Interviewer: What surface does the binder cover? The target is a winged helix-turn-helix DNA-binding protein from Halobacteria, and the binder is a nanobody.

The target sequence is: MDQTTTIKTSRISIELRDVDEEILWLLLEGRCTPRYLAGEIGVVQQYISQRLSRLVENDVVTKVDRGLYELPDEYRQEVTADE

The starting nanobody is: QVQLQESGGGLVQPGGSLRLSCAASGSISSKNPMGWYRQTPGNQRELVATITSSGRARYADSLKGRFTISRENAENTVYLQMNSLKPEDTAIYYCKYLEFRGNIILPLYWGQGTQVTVSS

Backbone model:
Amino acid sequence: MDQTTTIKTSRISIELRDVDEEILWLLLEGRCTPRYLAGEIGVVQQYISQRLSRLVENDVVTKVDRGLYELPDEYRQEVTADE
Amino acid sequence: QVQLQESGGGLVQPGGSLRLSCAASGSISSKNPMGWYRQTPGNQRELVATITSSGRARYADSLKGRFTISRENAENTVYLQMNSLKPEDTAIYYCKYLEFRGNIILPLYWGQGTQVTVSS
Repeated sequence: MDQTTTIKTSRISIELRDVDEEILWLLLEGRCTPRYLAGEIGVVQQYISQRLSRLVENDVVTKVDRGLYELPDEYRQEVTADE
Repeated sequence: QVQLQESGGGLVQPGGSLRLSCAASGSISSKNPMGWYRQTPGNQRELVATITSSGRARYADSLKGRFTISRENAENTVYLQMNSLKPEDTAIYYCKYLEFRGNIILPLYWGQGTQVTVSS
């Protein structure tokens, strides 16, 4: 049924793994390379690159240059204690 | 809306221990990794520890072995056990909650934080 697939067209349609959560946490701190992420998380760089490709494909992460990734600005906006 | 409430801070002597709590309430998603940050005046918030939705913890290297992050299964509550506290651990400690709704990562509110002061 198209509706099941369509519900996921512009949204996260991947199953997030623990490594994805860790990648996203580190990207909150700034732009990262796959090498840096692999070292911090303790997995091989090729696995990080595979996950980053999935996250970019789903518009969760932005590739800003060769080997450089970031979270879109809207995901990094801090909310003050006003609401 | 999601609110975070940090608690458990206070004044403690060097070598002492504190246990911080961060309770999340409101519309909580099933993917709810959480973390602790700390901040001293004039500095950026620094990451202390994170815990994934499944309970896998990671720590800043300088804090390894002294701090333990944990979470309660049936509650949206995360704890930070801080042992062997040093004066340099003095900071405001903030909880952060990542929420995945569709393809959006929503940064959660930085609440008021909880002050930890380690002083002789």

Designer: It covers a helical face where the target's acidic Asp18, Glu21, Glu22 and Glu29 surround Trp25 and Leu28, and it reaches a stretch near the C-terminus, from Tyr75 to Val79. Numbering is sequential along each chain. Every structure and effect on binding here is a prediction model's presumably reasonable guess, not a measurement.

Interviewer: What does Thr52→Ile do in the nanobody's CDR2?

Designer: It is expected to hurt. Threonine lies against the target's Asp18 and Glu22, while the isoleucine candidate has no reliable pose. A larger side chain without a hydroxyl may suit those acids poorly.

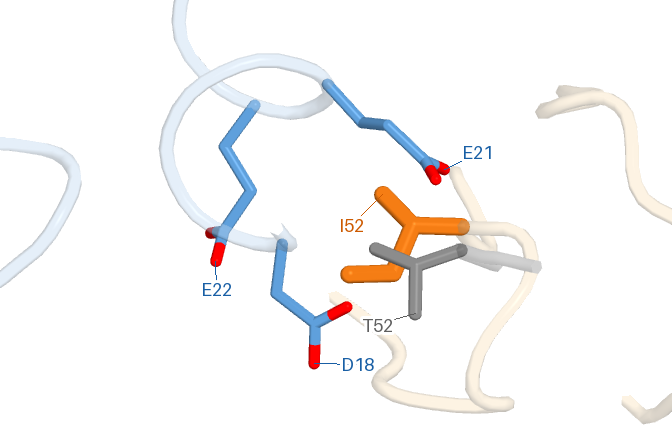
Thr52→Ile is shown beside target Asp18, Glu21 and Glu22, with the old side chain gray, the new one orange and target residues blue. Dashes in these pictures mark polar contacts in a single prediction; the text goes by what most predictions agree on, which may be fewer bonds.

Interviewer: And Pro33→Asp, Met34→Gly, Thr52→His and Ser53→Lys together?

Designer: That candidate scores below the starting design. Originally, Pro33 touches the target's Glu21 and Trp25, Met34 grazes Trp25, Thr52 meets Asp18 and Glu22, and Ser53 hydrogen-bonds to Glu21. Afterwards the placement is uncertain, and no single substitution can be blamed.

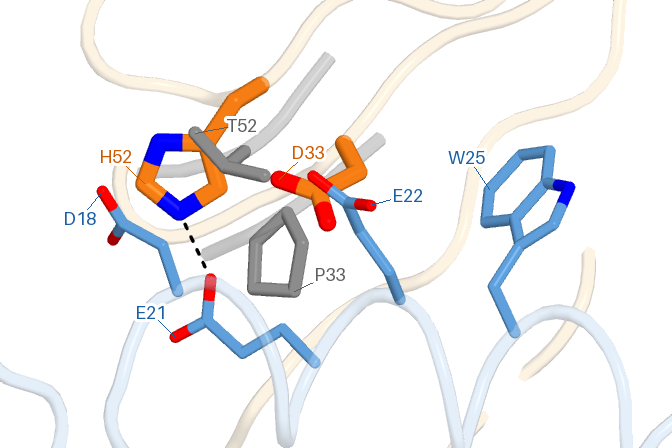
Thr52→His and Pro33→Asp appear with target Asp18, Glu21, Glu22 and Trp25.

Interviewer: What about Pro33→Ile, Arg58→Asn, Ile105→Leu and Leu108→Tyr?

Designer: This is predicted to bind far more tightly, and it becomes the working design, the basis for further substitutions and comparisons. The pose shifts. In CDR3, Leu108 has no consistent partner, but Tyr108 rests against the target's Leu28, Arg76, Gln77 and Glu78, pairing its backbone with Gln77 and Val79. Ile33 covers target Glu22 and Trp25, Asn58 replaces a salt bridge to Glu22 with a hydrogen bond, and position 105 moves from a hydrophobic patch to Gln77. This comparison cannot divide the credit.

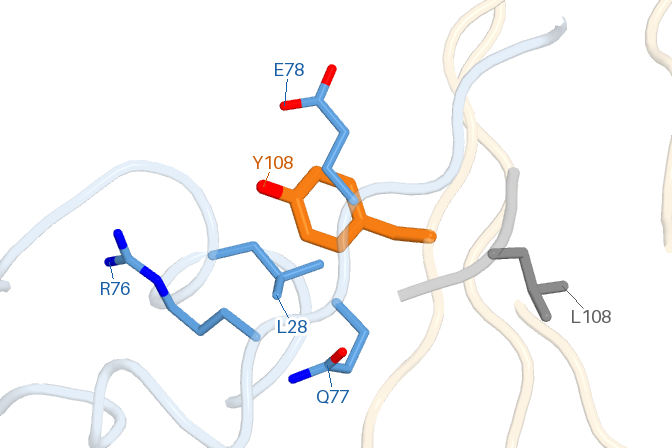
Leu108→Tyr appears with target Leu28, Arg76, Gln77 and Glu78.

Interviewer: How does Gly35→Arg fare in CDR1?

Designer: It ranks far lower. Glycine just brushes the target's Trp25, and arginine leaves no convincing complex. There is probably too little room, however attractive a positive charge looks on an acidic surface.

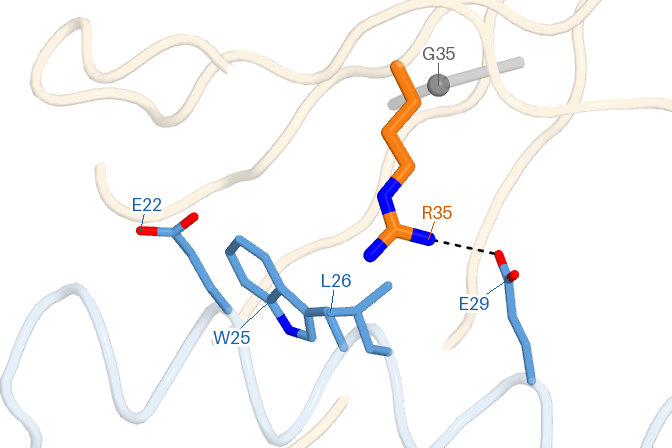
Gly35→Arg is drawn with target Glu22, Trp25, Leu26 and Glu29.

Interviewer: And Arg56→Met in CDR2?

Designer: It is expected to help, and it is carried forward. Arginine's salt bridge to target Asp18 gives way to methionine packing against Asp18 and Glu22, while the binder's Thr52 gains a hydrogen bond to Asp18. Better seating of the loop may outweigh the lost charge pair.

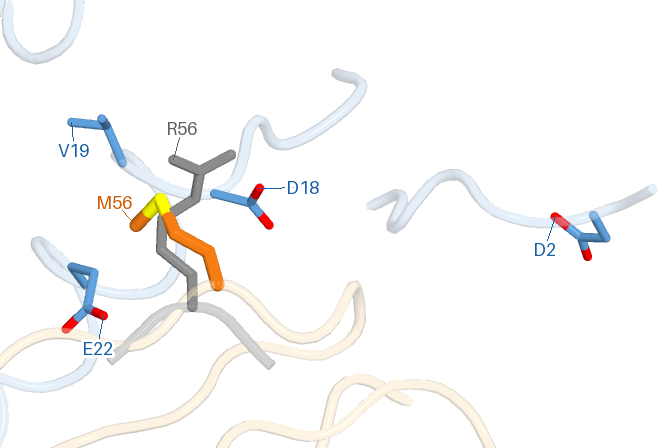
Arg56→Met appears with target Asp18, Val19 and Glu22.

Interviewer: What happens with Tyr108→Ala?

Designer: That is expected to be a much weaker binder. The ring lying against target Leu28 and Arg76 through Glu78 is gone, and no dependable pose remains, suggesting that it anchors CDR3.

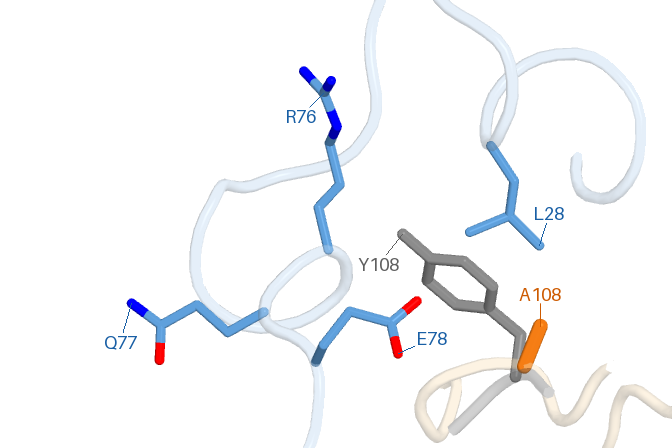
Tyr108→Ala is shown with target Leu28, Arg76, Gln77 and Glu78.

Interviewer: What about Ile33→Phe in CDR1?

Designer: It scores far below the working design. Isoleucine fits against the target's Glu21, Glu22 and Trp25, whereas the phenylalanine candidate cannot be placed with confidence. A rigid ring may be too bulky here.

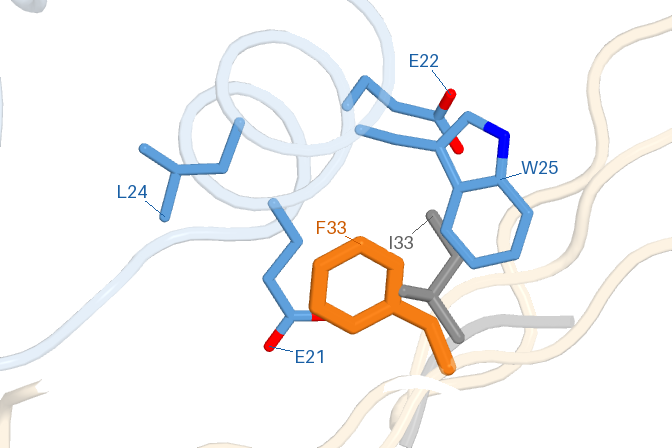
Ile33→Phe appears with target Glu21, Glu22, Leu24 and Trp25.

Interviewer: And Gly102→Gln in CDR3?

Designer: It ranks about level, so glycine stays. Glycine skims the target's Thr6, Ile7 and Lys8, while glutamine hydrogen-bonds to Arg11. That bond and a few contact changes elsewhere bring no clear advantage.

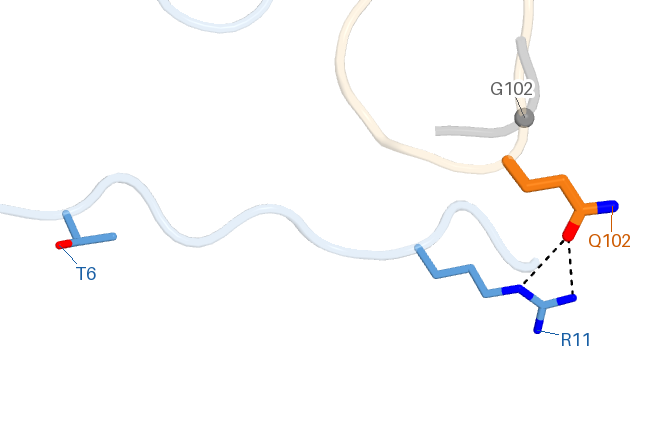
Gly102→Gln is drawn with target Thr6 and Arg11.

Interviewer: What does Gly102→Leu do?

Designer: It is expected to hurt greatly. Glycine's light contact gives way to an unresolved binding position. Since glutamine is tolerated, size alone seems an unlikely cause; leucine's branching or lack of polarity may matter.

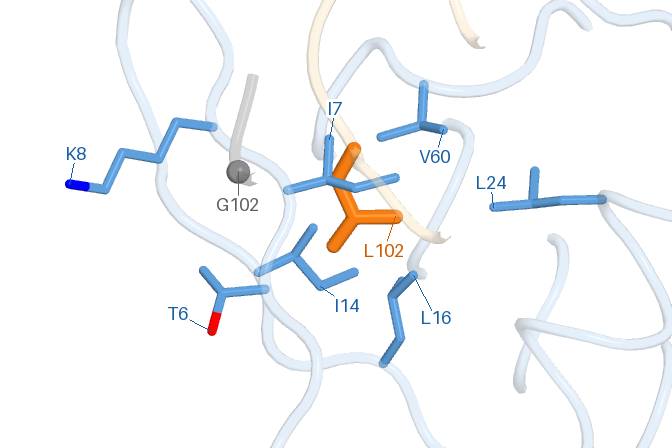
Gly102→Leu is overlaid on the earlier pose, near target Thr6, Ile7 and Lys8.

Interviewer: How about Tyr108→Asn?

Designer: The candidate is predicted to bind far more weakly. Asparagine keeps the backbone bonds to target Gln77 and Val79 and still touches Leu28, but loses tyrosine's packing along Arg76 through Glu78. Backbone pairing alone appears insufficient.

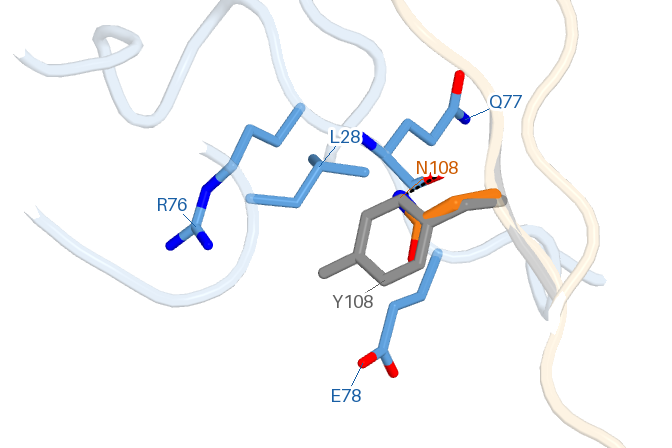
Tyr108→Asn appears with target Leu28, Arg76, Gln77 and Glu78.

Interviewer: And Met56→Val?

Designer: It scores about the same, and methionine is retained. Valine keeps the contact with target Asp18 but not Glu22. Methionine's advantage over arginine may therefore owe more to being nonpolar than to reaching Glu22.

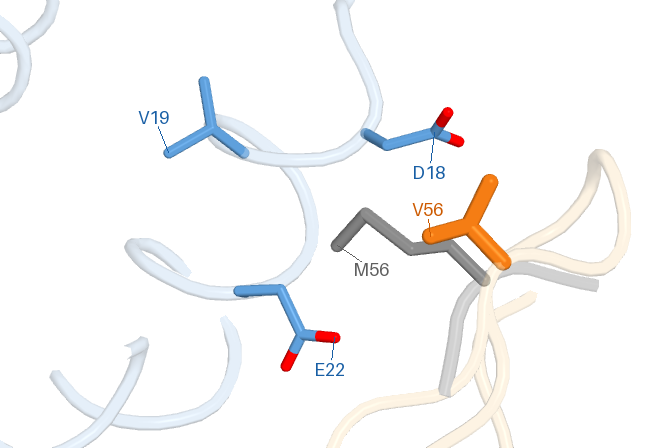
Met56→Val is shown with target Asp18, Val19 and Glu22.

Interviewer: What about Ile33→Pro, restoring the starting residue?

Designer: That ranks far lower. Proline still meets the target's Glu21 and Trp25 but loses Glu22, and the binder's Ile104 and Tyr108 lose contacts with target Val60 and Arg76, respectively. Position 33 matters by itself, perhaps by influencing how the whole nanobody sits.

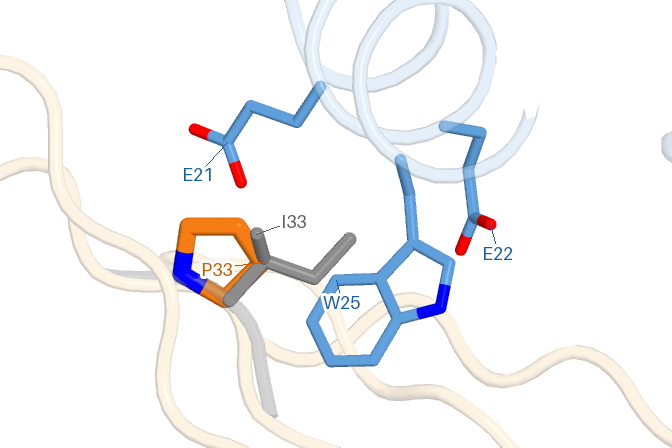
Ile33→Pro appears with target Glu21, Glu22 and Trp25.

Interviewer: How does Ser54→Val fare in CDR2?

Designer: Much weaker binding is predicted. Serine hydrogen-bonds to the target's Asp18, which valine's side chain cannot do, and no trustworthy pose emerges. That acid seems to prefer a small polar partner here.

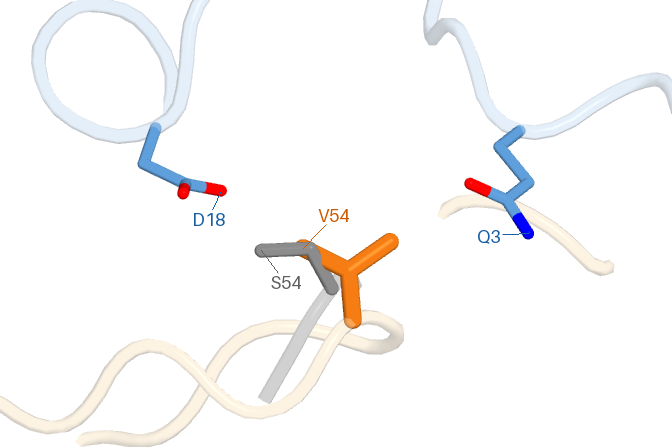
Ser54→Val is overlaid on the earlier pose, beside target Gln3 and Asp18.

Interviewer: And Ser53→Asp, Leu98→Trp, Leu106→Ala and Tyr108→Glu?

Designer: Together they score far below the working design. Beforehand, Ser53 bonds to target Glu21, Leu98 covers Trp25 and Leu28, and Leu106 and Tyr108 pair with the target's C-terminal stretch. The new arrangement is uncertain. Charge repulsion and disrupted packing are both plausible, but cannot be separated.

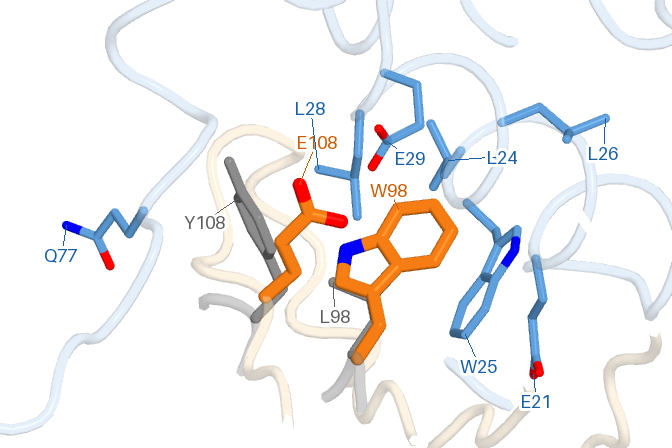
Tyr108→Glu and Leu98→Trp are overlaid on the earlier pose, with target Trp25, Leu28, Glu29 and Gln77.

Interviewer: What does Ile33→Met do?

Designer: It is expected to make a stronger binder, and it joins the working design. Methionine touches the same target residues, Glu21, Glu22 and Trp25. Elsewhere, the binder's Ser53 gains a hydrogen bond to target Thr5, and its Arg45 loses a salt bridge to Glu29. The contacts do not clearly explain the gain, though a flexible, unbranched chain may fit better.

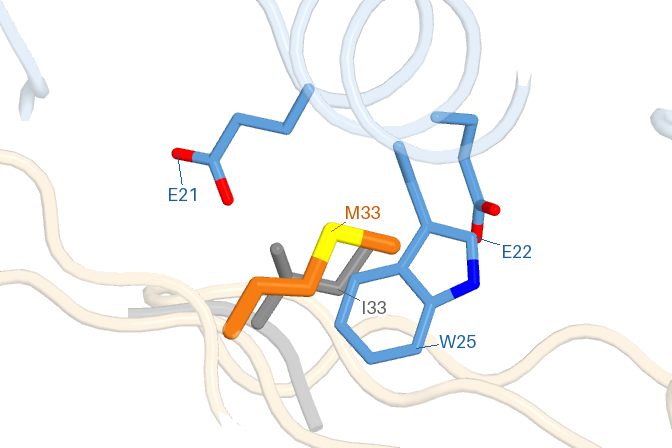
Ile33→Met is drawn with target Glu21, Glu22 and Trp25.

Interviewer: What about Met33→Pro, Asn58→Arg, Leu105→Ile and Tyr108→Leu, all returning to starting residues?

Designer: The combination ranks far lower, and the pose shifts. Pro33 loses target Glu22, Ile105 moves from Gln77 to Leu71 and Tyr75, and Leu108 lacks the backbone pairing with Gln77 and Val79. Arg58 forms salt bridges to target Glu22 and Glu40, which apparently cannot compensate.

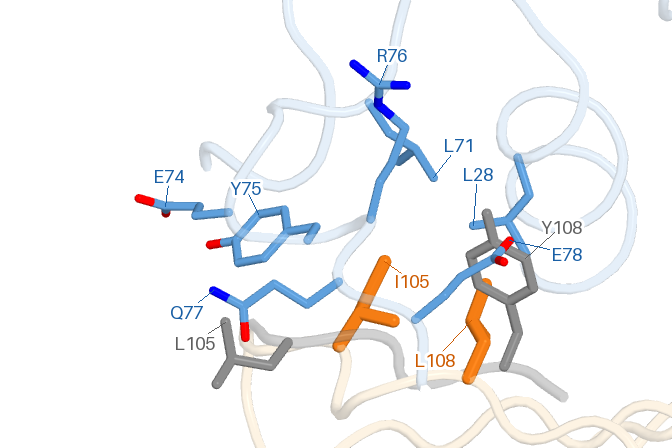
Tyr108→Leu and Leu105→Ile appear with target Leu28, Leu71, Tyr75, Gln77 and Glu78.

Interviewer: And Leu98→Thr, Phe100→Met, Ile104→Val and Tyr109→Ser in CDR3?

Designer: They are expected to hurt badly. In the working design, Leu98 covers target Trp25 and Leu28, Phe100 meets Thr5, Leu16 and Glu21, Ile104 touches Val60 and Tyr75, and Tyr109 rests on Val79. The candidate has no credible pose, possibly because so much hydrophobic surface is trimmed at once.

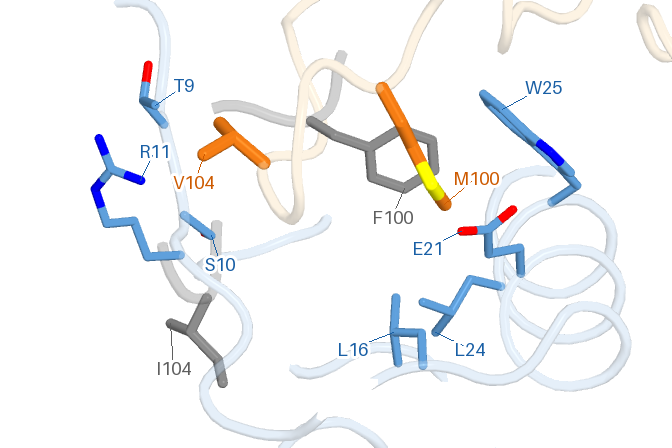
Phe100→Met and Ile104→Val are shown with target Leu16, Glu21, Leu24 and Trp25.

Interviewer: How does Tyr108→Leu fare alone?

Designer: It is predicted to bind much more weakly. Leucine retains the backbone bonds to target Gln77 and Val79 and contact with Glu78, but loses packing against Leu28, Arg76 and Gln77. As with alanine and asparagine, the missing ring is the likely cause.

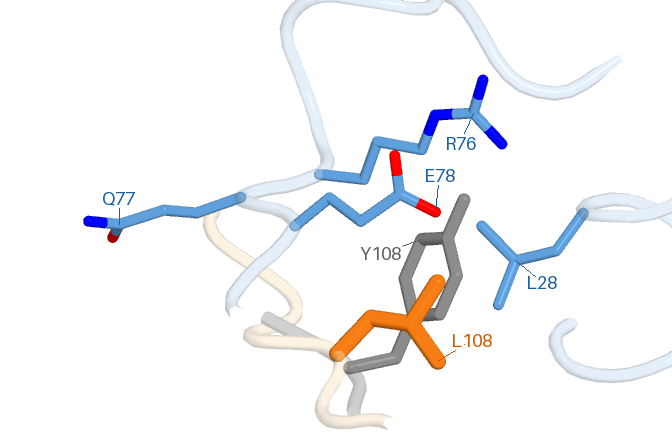
Tyr108→Leu appears with target Leu28, Arg76, Gln77 and Glu78.

Interviewer: Which design ranks highest overall?

Designer: The one carrying Pro33→Met, Arg56→Met, Arg58→Asn, Ile105→Leu and Leu108→Tyr. It scores far above the start, with a confidently predicted interface.

Its sequence is: QVQLQESGGGLVQPGGSLRLSCAASGSISSKNMMGWYRQTPGNQRELVATITSSGMANYADSLKGRFTISRENAENTVYLQMNSLKPEDTAIYYCKYLEFRGNILLPYYWGQGTQVTVSS

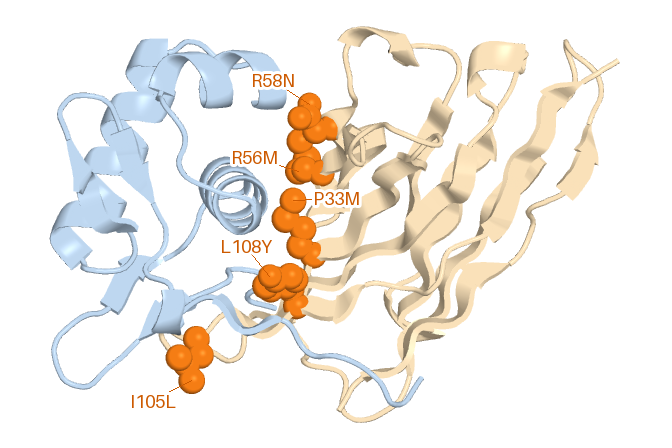
The final complex shows the target in pale blue and the binder in pale orange, with side chains that differ from the start as orange spheres.

Interviewer: What does this target want from a binder?

Designer: The predictions favor tyrosine at binder position 108, with the CDR3 backbone paired along the target's C-terminal stretch. At 33 they favor methionine, then isoleucine, against target Glu21, Glu22 and Trp25. Near target Asp18, they prefer the small hydroxyl side chains of Thr52 and Ser54, with methionine or valine at 56. The binder's hydrophobic Leu98, Phe100, Ile104, Leu106 and Tyr109 look worth keeping, though they, like Asn58 and Leu105, are judged only in groups.

The predictions argue against proline or phenylalanine at 33, arginine at 35, leucine at 102, branched hydrophobic residues at 52 or 54, and removing the ring at 108. Acidic as this surface is, they appear to favor close packing and well-placed hydrogen bonds over simply adding positive charge.